# Reading an antibody interface with nucleoside 2-deoxyribosyltransferase

The starting design is an antibody Fv whose VH and VL domains sit against loops and short helical stretches of its target, a nucleoside 2-deoxyribosyltransferase from Candidatus Dojkabacteria. Structures and outcomes alike are computed rather than measured, with each effect drawn from comparing predicted interfaces.

Starting design: VH: QVQLQQSGAELVKPGASVKLSCKASGYTFTDDLMYWVKQRPGQGLEWIGEINPQSDKTNFNEKFKSKATLTVDKSSSTAYMQLSSLTSEDSAVYYCTRGIGLDYWGQGTLVTVSA VL: DIQMTQSPASLSVSVGETVTITCRASENILKALAWYQQKQGKSPQLLVYAASNLADGVPSRFSGSGSGTQYSLKINSLQSEDFGSYYCQHYYRKPRTFGGGTKLEIK

Target: MKIYFAHSTAFDYQEEYYNPIHSASWSKDFELVFPHEHNAGLYDSQGEMRSFDLVVAEVSYPSTGLGIELGWANSIGIPILCIYKKRH

Here is the predicted structure of the unmutated complex.
Amino acid sequence: MKIYFAHSTAFDYQEEYYNPIHSASWSKDFELVFPHEHNAGLYDSQGEMRSFDLVVAEVSYPSTGLGIELGWANSIGIPILCIYKKRH
Amino acid sequence: QVQLQQSGAELVKPGASVKLSCKASGYTFTDDLMYWVKQRPGQGLEWIGEINPQSDKTNFNEKFKSKATLTVDKSSSTAYMQLSSLTSEDSAVYYCTRGIGLDYWGQGTLVTVSA
Amino acid sequence: DIQMTQSPASLSVSVGETVTITCRASENILKALAWYQQKQGKSPQLLVYAASNLADGVPSRFSGSGSGTQYSLKINSLQSEDFGSYYCQHYYRKPRTFGGGTKLEIK
């Protein structure tokens, strides 16, 4: 199972998103794709969107780029799981 | 194309304050954090802190917490750093950099503190 | 704070040689490590991110490696334009800290 971890760059995604996922025991059971940890083709998610089984999206910090990626995933029919921080 | 244009060199006296600017263009200003970095001549790089342009939330290296104040003006896509109570140890080049410091840096602003 | 110990502090080498610069983190940083090149009078430029990924436009003679607490930057077949200072930086958690730097001088 190949999971893409979508997010904006408008927060500290390494500390707040990547690190907790890497530390979780369940993360070893899946192929994890983080846009800023993999080789250059992975930041171009449009070309690779069909290869993912699930998109997990951190949506607390909106951006145009994140919205476009989620639009691509939705149009292809890839399941999207949105997560967010409670605030305000 | 992404650009971070920093304000010009400053010559200031000990005890004064200075406010440095970093004007962003070529991307949506609120899409990334803004970092500030210090480099003294012949010395390494030190991370000062960051500001989130969406929320105005800041985080600092403890060493700089009482020295630096970070603000943004979203309408002008400009980040600011104010340095207070200047000493000769504050003489350095100061950089702004986009995101978590991975791709775009300003040209640097030289600050010289001289009696 | 995570301390980054970078070595060597300086090197004097000839064009065509292979150079290795190392950084040791005081704790596991899970490959959240960048390498920068700074030429005299210029801003730092990203070479490597995530320990091993070359930034766009970086020549293939540069390579990064490592995991856990031990990381390296390798420059194969050194060119005259490669002189300058090199810095590692972790971005695993705040504060982000830099290595002390390596000044690379070409004879």

Numbering runs sequentially along each chain. Antibody residues are marked VH or VL, and unmarked residues belong to the target.

VH Asp31, VH Leu33 and VH Asn52 gather around the target loop from Thr9 to Asp12. VL Lys94 forms salt bridges with Asp12 and Glu15, VL Tyr92 meets Asn19, and CDR-L2 lies beside Glu37. Each mutant is built on and compared with the current lead, the best design so far.

## VH aspartate 31 to proline

Is this mutant predicted to bind worse than the starting design? Yes, it is worse. In CDR-H1, VH Asp31 hydrogen-bonds through its backbone to Thr9 and Ala10. With proline, the antibody cannot be placed reliably. Proline lacks an amide hydrogen and restricts the backbone, which may upset these bonds.

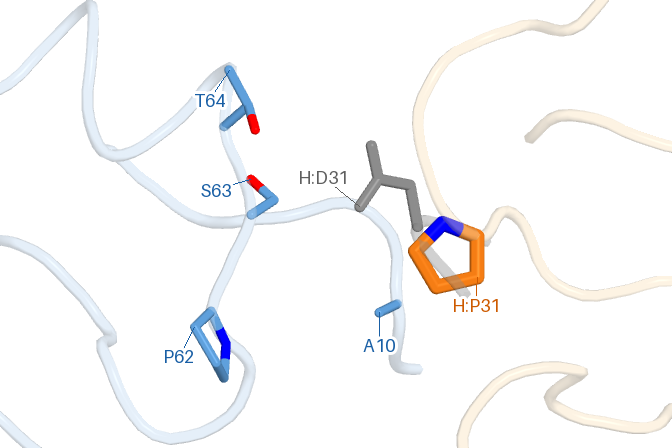
VH aspartate 31 to proline, with the old side chain gray, the new one orange, and target Ala10, Pro62, Ser63 and Thr64 blue. Dashes in these pictures mark polar contacts in a single prediction; the description keeps to bonds found in a majority of the models.

## VH aspartate 31 to leucine and VH leucine 33 to phenylalanine

Would this pair be expected to cost the antibody some grip? Yes, its predicted grip loosens. VH Leu31 keeps the backbone bond to Thr9 but loses the one with Ala10. VH Leu33 rests against Ala10, Phe11 and Asp12, whereas phenylalanine only grazes that loop. The antibody shifts, losing hydrogen bonds from VH Asp32 to Thr9 and VH Gln54 to Pro62. This mutant cannot apportion the blame.

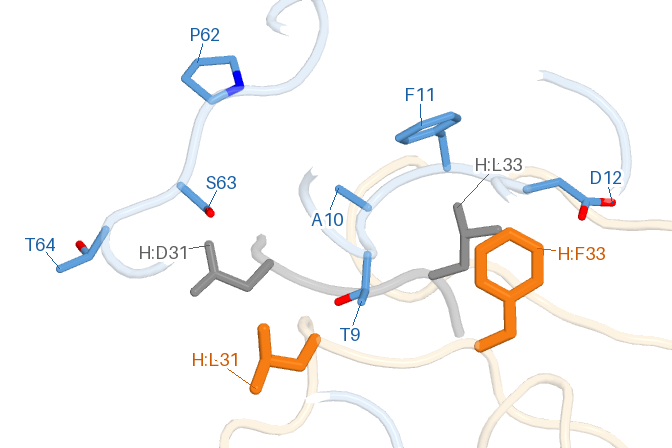
VH aspartate 31 to leucine and VH leucine 33 to phenylalanine, beside Thr9 to Asp12 and Pro62 to Thr64.

## VL alanine 50 to lysine and VL tyrosine 92 to leucine

Is this mutant modelled to bind less or more avidly than the current lead? Far less avidly. VL Ala50 ordinarily touches Glu37, and VL Tyr92 lies against Asn19. Lysine might seem a good partner for glutamate, but no dependable arrangement emerges to show what either new residue does.

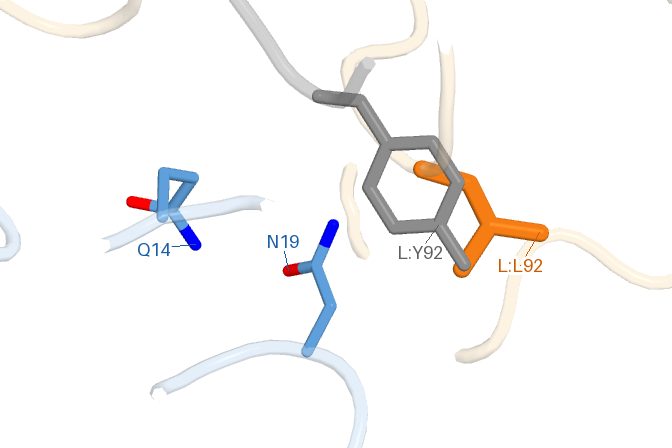
VL tyrosine 92 to leucine, beside Gln14 and Asn19.

## VL asparagine 53 to glutamine

Is predicted binding preserved, improved or reduced by this substitution? It is preserved. The longer CDR-L2 amide trades a hydrogen bond to the Glu37 backbone for contact with His38, apparently an even exchange. The starting design remains the lead.

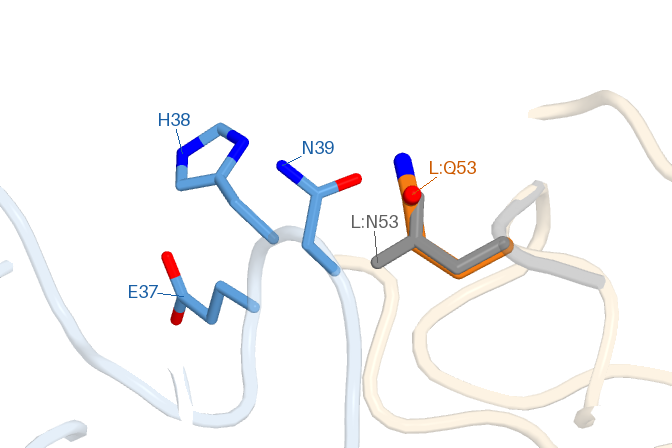
VL asparagine 53 to glutamine, beside Glu37, His38 and Asn39.

## VL tyrosine 92 to glutamate

Does glutamate here make a worse predicted binder? Yes, far worse. In CDR-L3, VL Tyr92 both leans on Asn19 and hydrogen-bonds to it through the backbone. The mutant's placement is uncertain, so the cause could be the missing ring, the added charge near an acidic surface, or both.

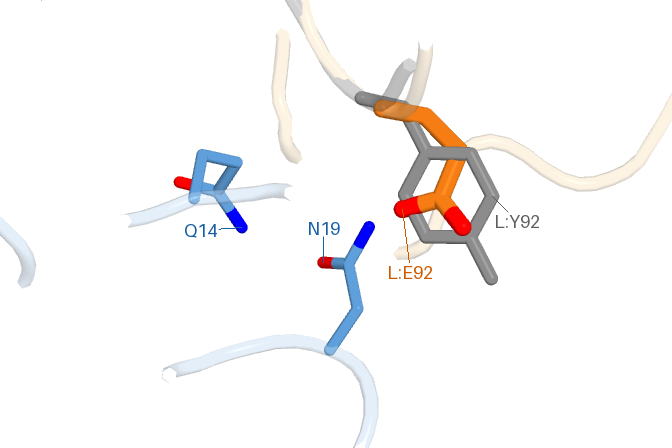
VL tyrosine 92 to glutamate, laid onto the earlier design's pose beside Gln14 and Asn19.

## VL tyrosine 92 to leucine

Would this substitution alone loosen the modelled grip? Yes, greatly. Again no trustworthy placement replaces the original contact with Asn19, so leucine suffices for a large loss without VL Lys50. Since a hydrophobic and a charged replacement both fare badly, the aromatic ring probably matters.

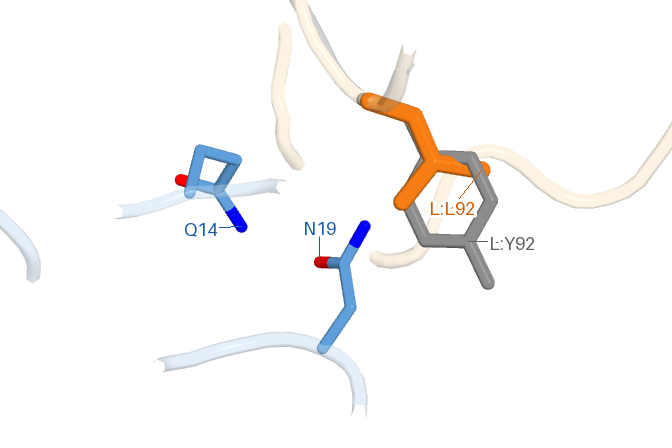
VL tyrosine 92 to leucine, laid onto the earlier design's pose beside Gln14 and Asn19.

## VH asparagine 52 to arginine and VH serine 55 to aspartate

Should we expect less or more avid binding from this CDR-H2 pair? The prediction is more avid binding, and the mutant becomes the current lead. VH Asn52 hydrogen-bonds to the Ala10 backbone, while arginine stretches across Ala10, Phe11 and Tyr61 and hydrogen-bonds to Tyr61. VH Gln54 also gains contact with Tyr61. VH Ser55 has no lasting contact, and aspartate just brushes Tyr61 and His88. Arginine's reach over aromatic rings is a plausible explanation, but neither substitution is tested alone.

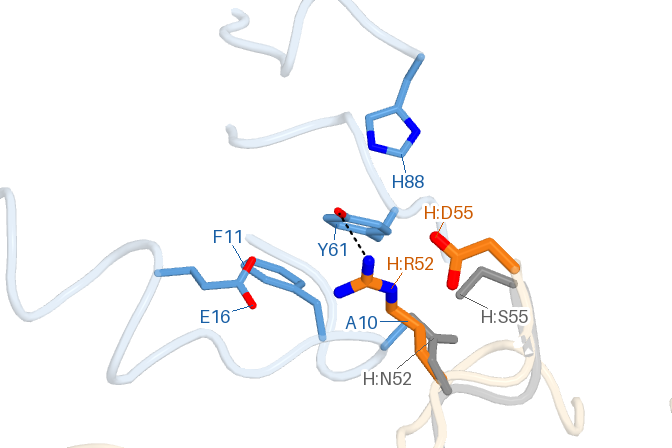
VH asparagine 52 to arginine and VH serine 55 to aspartate, beside Ala10, Phe11, Glu16, Tyr61 and His88.

## VH leucine 33 to threonine

Is computed binding preserved, improved or reduced with threonine? It is reduced. In the current lead, VH Leu33 covers Ala10, Phe11 and Asp12 and shares a backbone hydrogen bond with Thr9. Threonine holds no stable contact, the antibody shifts, and CDR-H2 loses packing against Tyr61. A small polar side chain seems ill suited to this partly hydrophobic patch.

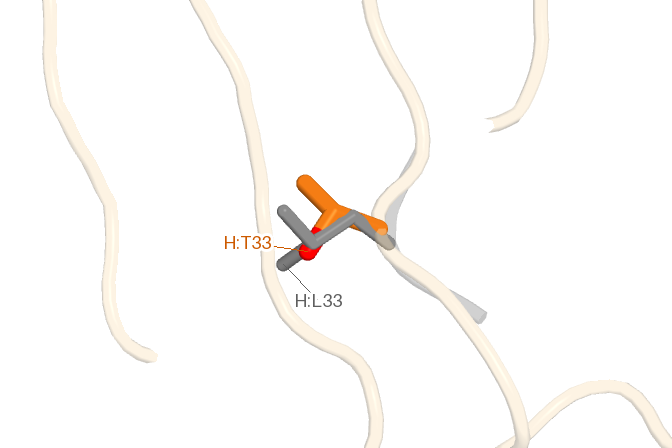
VH leucine 33 to threonine, with the old binder laid onto the new pose and no target residue close enough to draw.

## VH leucine 33 to phenylalanine

Is this mutant predicted to bind worse than the current lead? Yes, far worse. Phenylalanine still meets Ala10 and Phe11 but loses leucine's Asp12 contact and Thr9 backbone bond. VH Arg52 also loses Phe11, and VH Gln54 loses Tyr61. The ring may be too bulky to let its neighbors settle.

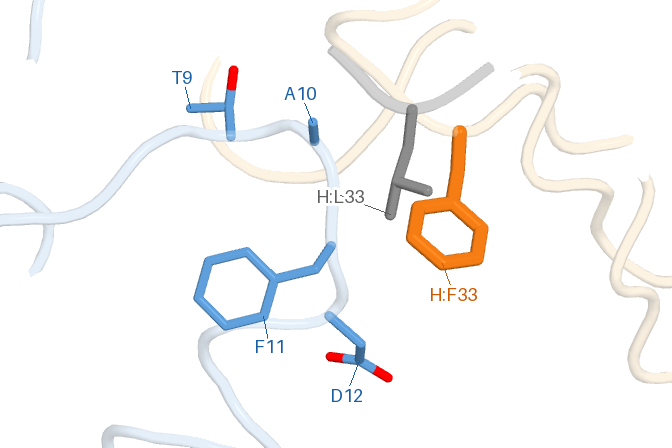
VH leucine 33 to phenylalanine, beside Thr9, Ala10, Phe11 and Asp12.

## VH isoleucine 100 to valine

Would shortening this CDR-H3 side chain cost grip? No, the predicted grip stays about the same. Valine keeps isoleucine's contact with Tyr13 and adds Thr9. Elsewhere, VH Gln54 gains Ala10 while VH Asp31 loses Ser63. The lead retains isoleucine.

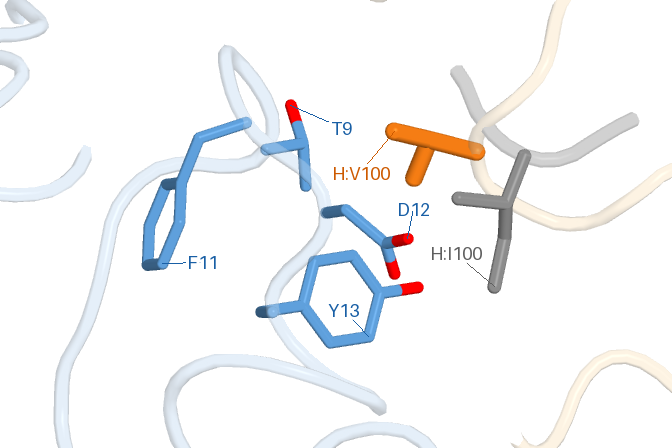
VH isoleucine 100 to valine, beside Thr9, Phe11, Asp12 and Tyr13.

## VH isoleucine 100 to serine

Is the serine mutant predicted to bind less or more avidly? About equally avidly, so the lead is unchanged. Although small and polar, serine still touches Tyr13, suggesting that hydrophobic bulk contributes little here.

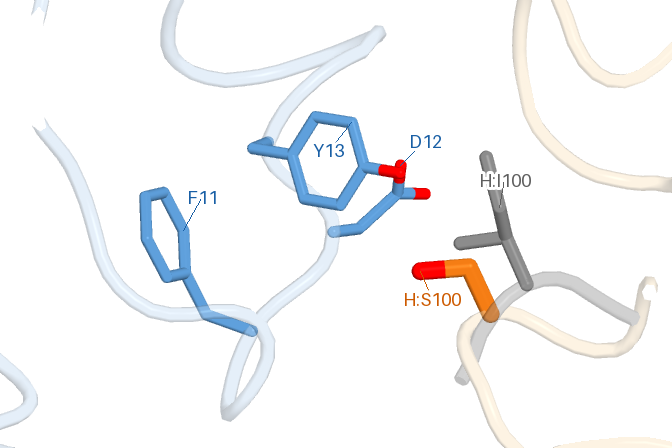
VH isoleucine 100 to serine, beside Phe11, Asp12 and Tyr13.

## VH leucine 33 to valine

Does valine preserve, improve or reduce modelled binding? It preserves it, and leucine stays. Of leucine's contacts only Phe11 remains, but VH Gln54 picks up Ala10 and VH Ile100 picks up Gln14. Valine resembles threonine in shape, so their different outcomes suggest that this position needs nonpolar character.

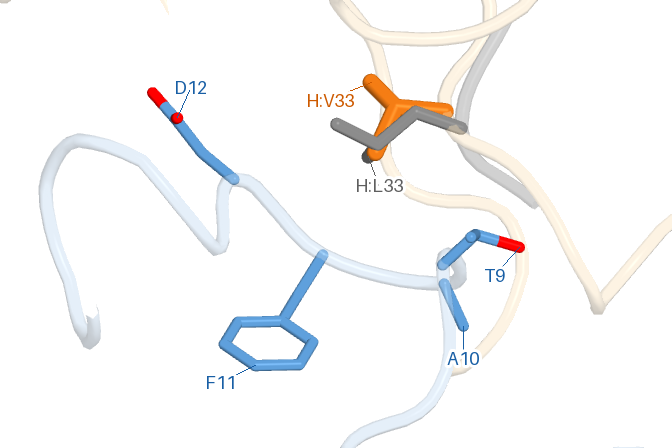
VH leucine 33 to valine, beside Thr9, Ala10, Phe11 and Asp12.

## VH aspartate 31 to glutamate

Does the longer acid make a worse predicted binder? No, a better one, which becomes the current lead. Both acids make backbone bonds with Thr9 and Ala10, touch Ser63 and hydrogen-bond to the Thr64 backbone. Elsewhere, VH Ile100 gains Gln14, and VH Arg52 approaches the similarly charged Arg87. These contacts do not clearly explain the gain.

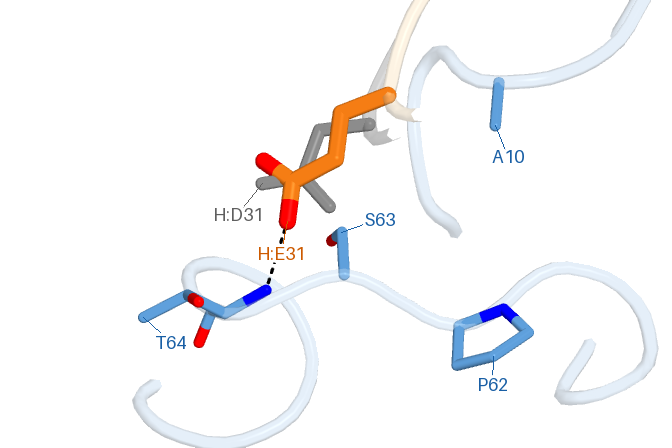
VH aspartate 31 to glutamate, beside Ala10, Pro62, Ser63 and Thr64.

## VH glutamate 31 to valine

If this mutant were made, would it be expected to lose grip? Yes, a great deal. Valine keeps the backbone bonds with Thr9 and Ala10 but loses Ser63 and Thr64, and VH Gln54 loses its bond to Pro62. Valine's side chain cannot accept a hydrogen bond, so the acid's link to Thr64 probably matters.

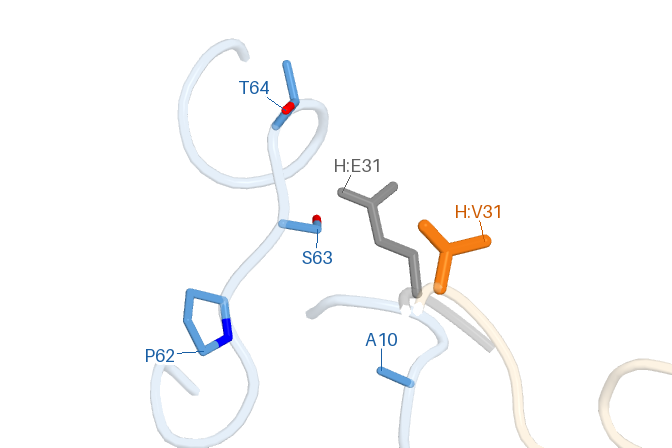
VH glutamate 31 to valine, beside Ala10, Pro62, Ser63 and Thr64.

## VH glutamate 31 to aspartate and VH glutamine 54 to methionine

Is this mutant computed to bind less or more avidly than the current lead? Less avidly. VH Asp31 keeps glutamate's contacts except the Thr64 bond. VH Met54 touches Tyr61 and Pro62 but lacks glutamine's Ala10 contact and hydrogen bond to the Pro62 backbone. Returning to aspartate already undoes an earlier gain, so methionine's own effect is unclear.

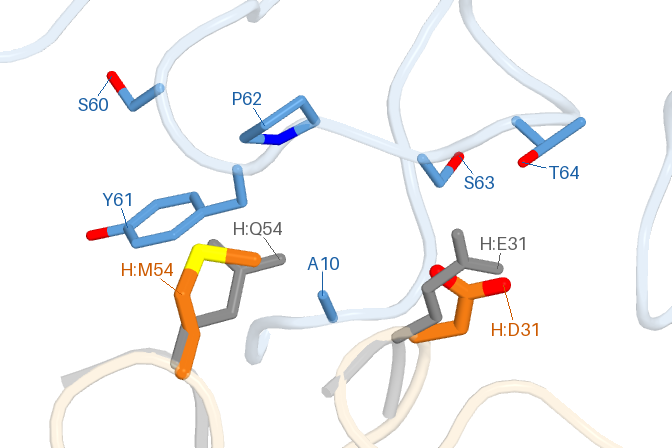
VH glutamate 31 to aspartate and VH glutamine 54 to methionine, beside Ala10 and Ser60 to Thr64.

## VH glycine 101 to glutamate

Is predicted binding preserved, improved or reduced by adding this side chain? It is improved, and the mutant becomes the current lead. VH Gly101, in CDR-H3, has no persistent target contact, whereas glutamate hydrogen-bonds to Tyr13. A carboxylate suits a tyrosine hydroxyl, which may explain the gain. VH Arg52 also no longer lies near Arg87, possibly easing repulsion.

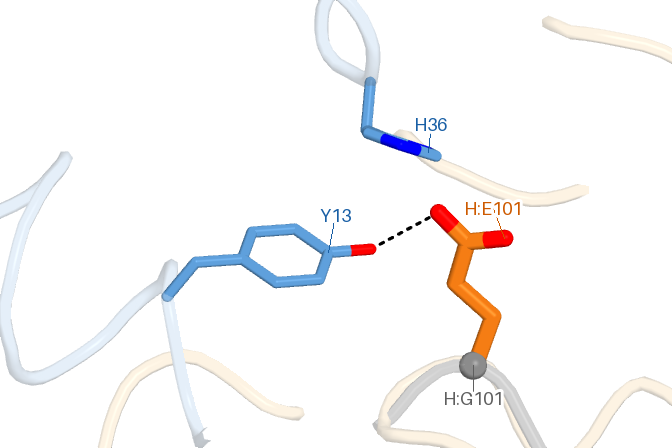
VH glycine 101 to glutamate, beside Tyr13 and His36.

## VL lysine 31 to glycine and VL tyrosine 92 to phenylalanine

Is this pair worse for predicted binding? No, it is about equivalent, and the lead stands. Neither residue at VL position 31 engages the target consistently. VL Phe92 keeps tyrosine's packing and backbone bond with Asn19, and VL Ala50 gains contact with Glu37. Although the substitutions come together, the result suggests that the ring matters more than its hydroxyl.

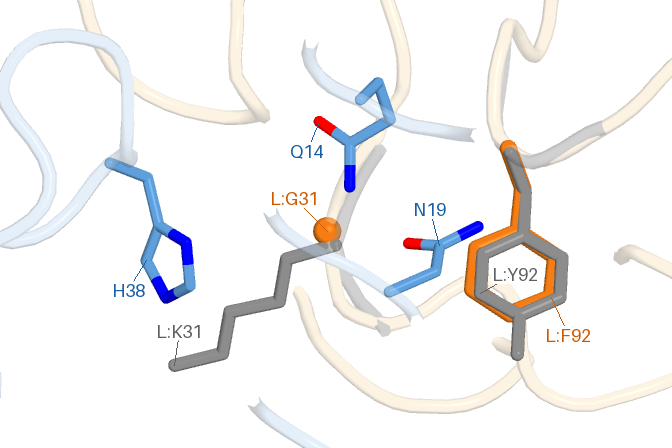
VL lysine 31 to glycine and VL tyrosine 92 to phenylalanine, beside Gln14, Asn19 and His38.

## The resulting design and what the target wants

The best design carries four VH substitutions: aspartate 31 to glutamate, asparagine 52 to arginine, serine 55 to aspartate and glycine 101 to glutamate. It is predicted to bind far better than the starting design, and its interface is modelled with confidence.

Final design: VH: QVQLQQSGAELVKPGASVKLSCKASGYTFTEDLMYWVKQRPGQGLEWIGEIRPQDDKTNFNEKFKSKATLTVDKSSSTAYMQLSSLTSEDSAVYYCTRGIELDYWGQGTLVTVSA VL: DIQMTQSPASLSVSVGETVTITCRASENILKALAWYQQKQGKSPQLLVYAASNLADGVPSRFSGSGSGTQYSLKINSLQSEDFGSYYCQHYYRKPRTFGGGTKLEIK

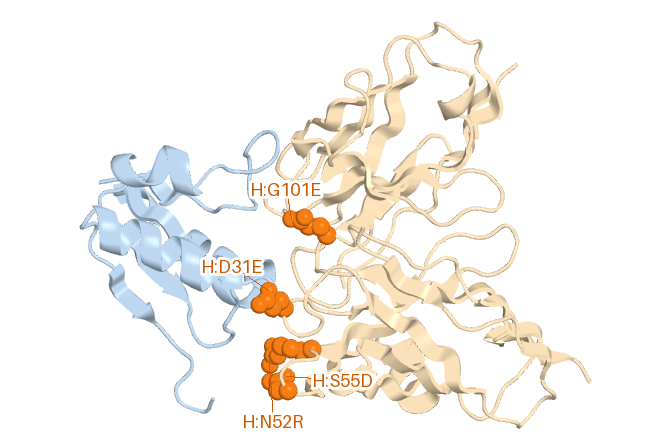
The whole final complex, with the target pale blue, the antibody pale orange and the side chains that differ from the start as orange spheres.

The predictions favor a VH that spans two target stretches, Thr9 to Tyr13 and Tyr61 to Thr64. VH position 31 does best with an acid, preferably glutamate, and VH position 33 with a modest aliphatic side chain, leucine or valine. VH Arg52, favored together with VH Asp55, lies across Phe11 and Tyr61 and forms a salt bridge with Glu16 in the final model. VH Gln54 supplies an amide for the Pro62 backbone, and VH Glu101 a hydrogen-bond partner for Tyr13.

In VL, the predictions favor an aromatic ring at position 92, against Asn19. VL Lys94 retains its salt bridges with Asp12 and Glu15, though no mutant tests their importance. VL position 53 and VH position 100 tolerate the replacements tried.

The predictions argue against proline or valine at VH position 31, threonine or phenylalanine at VH position 33, and leucine or glutamate in place of the ring at VL position 92.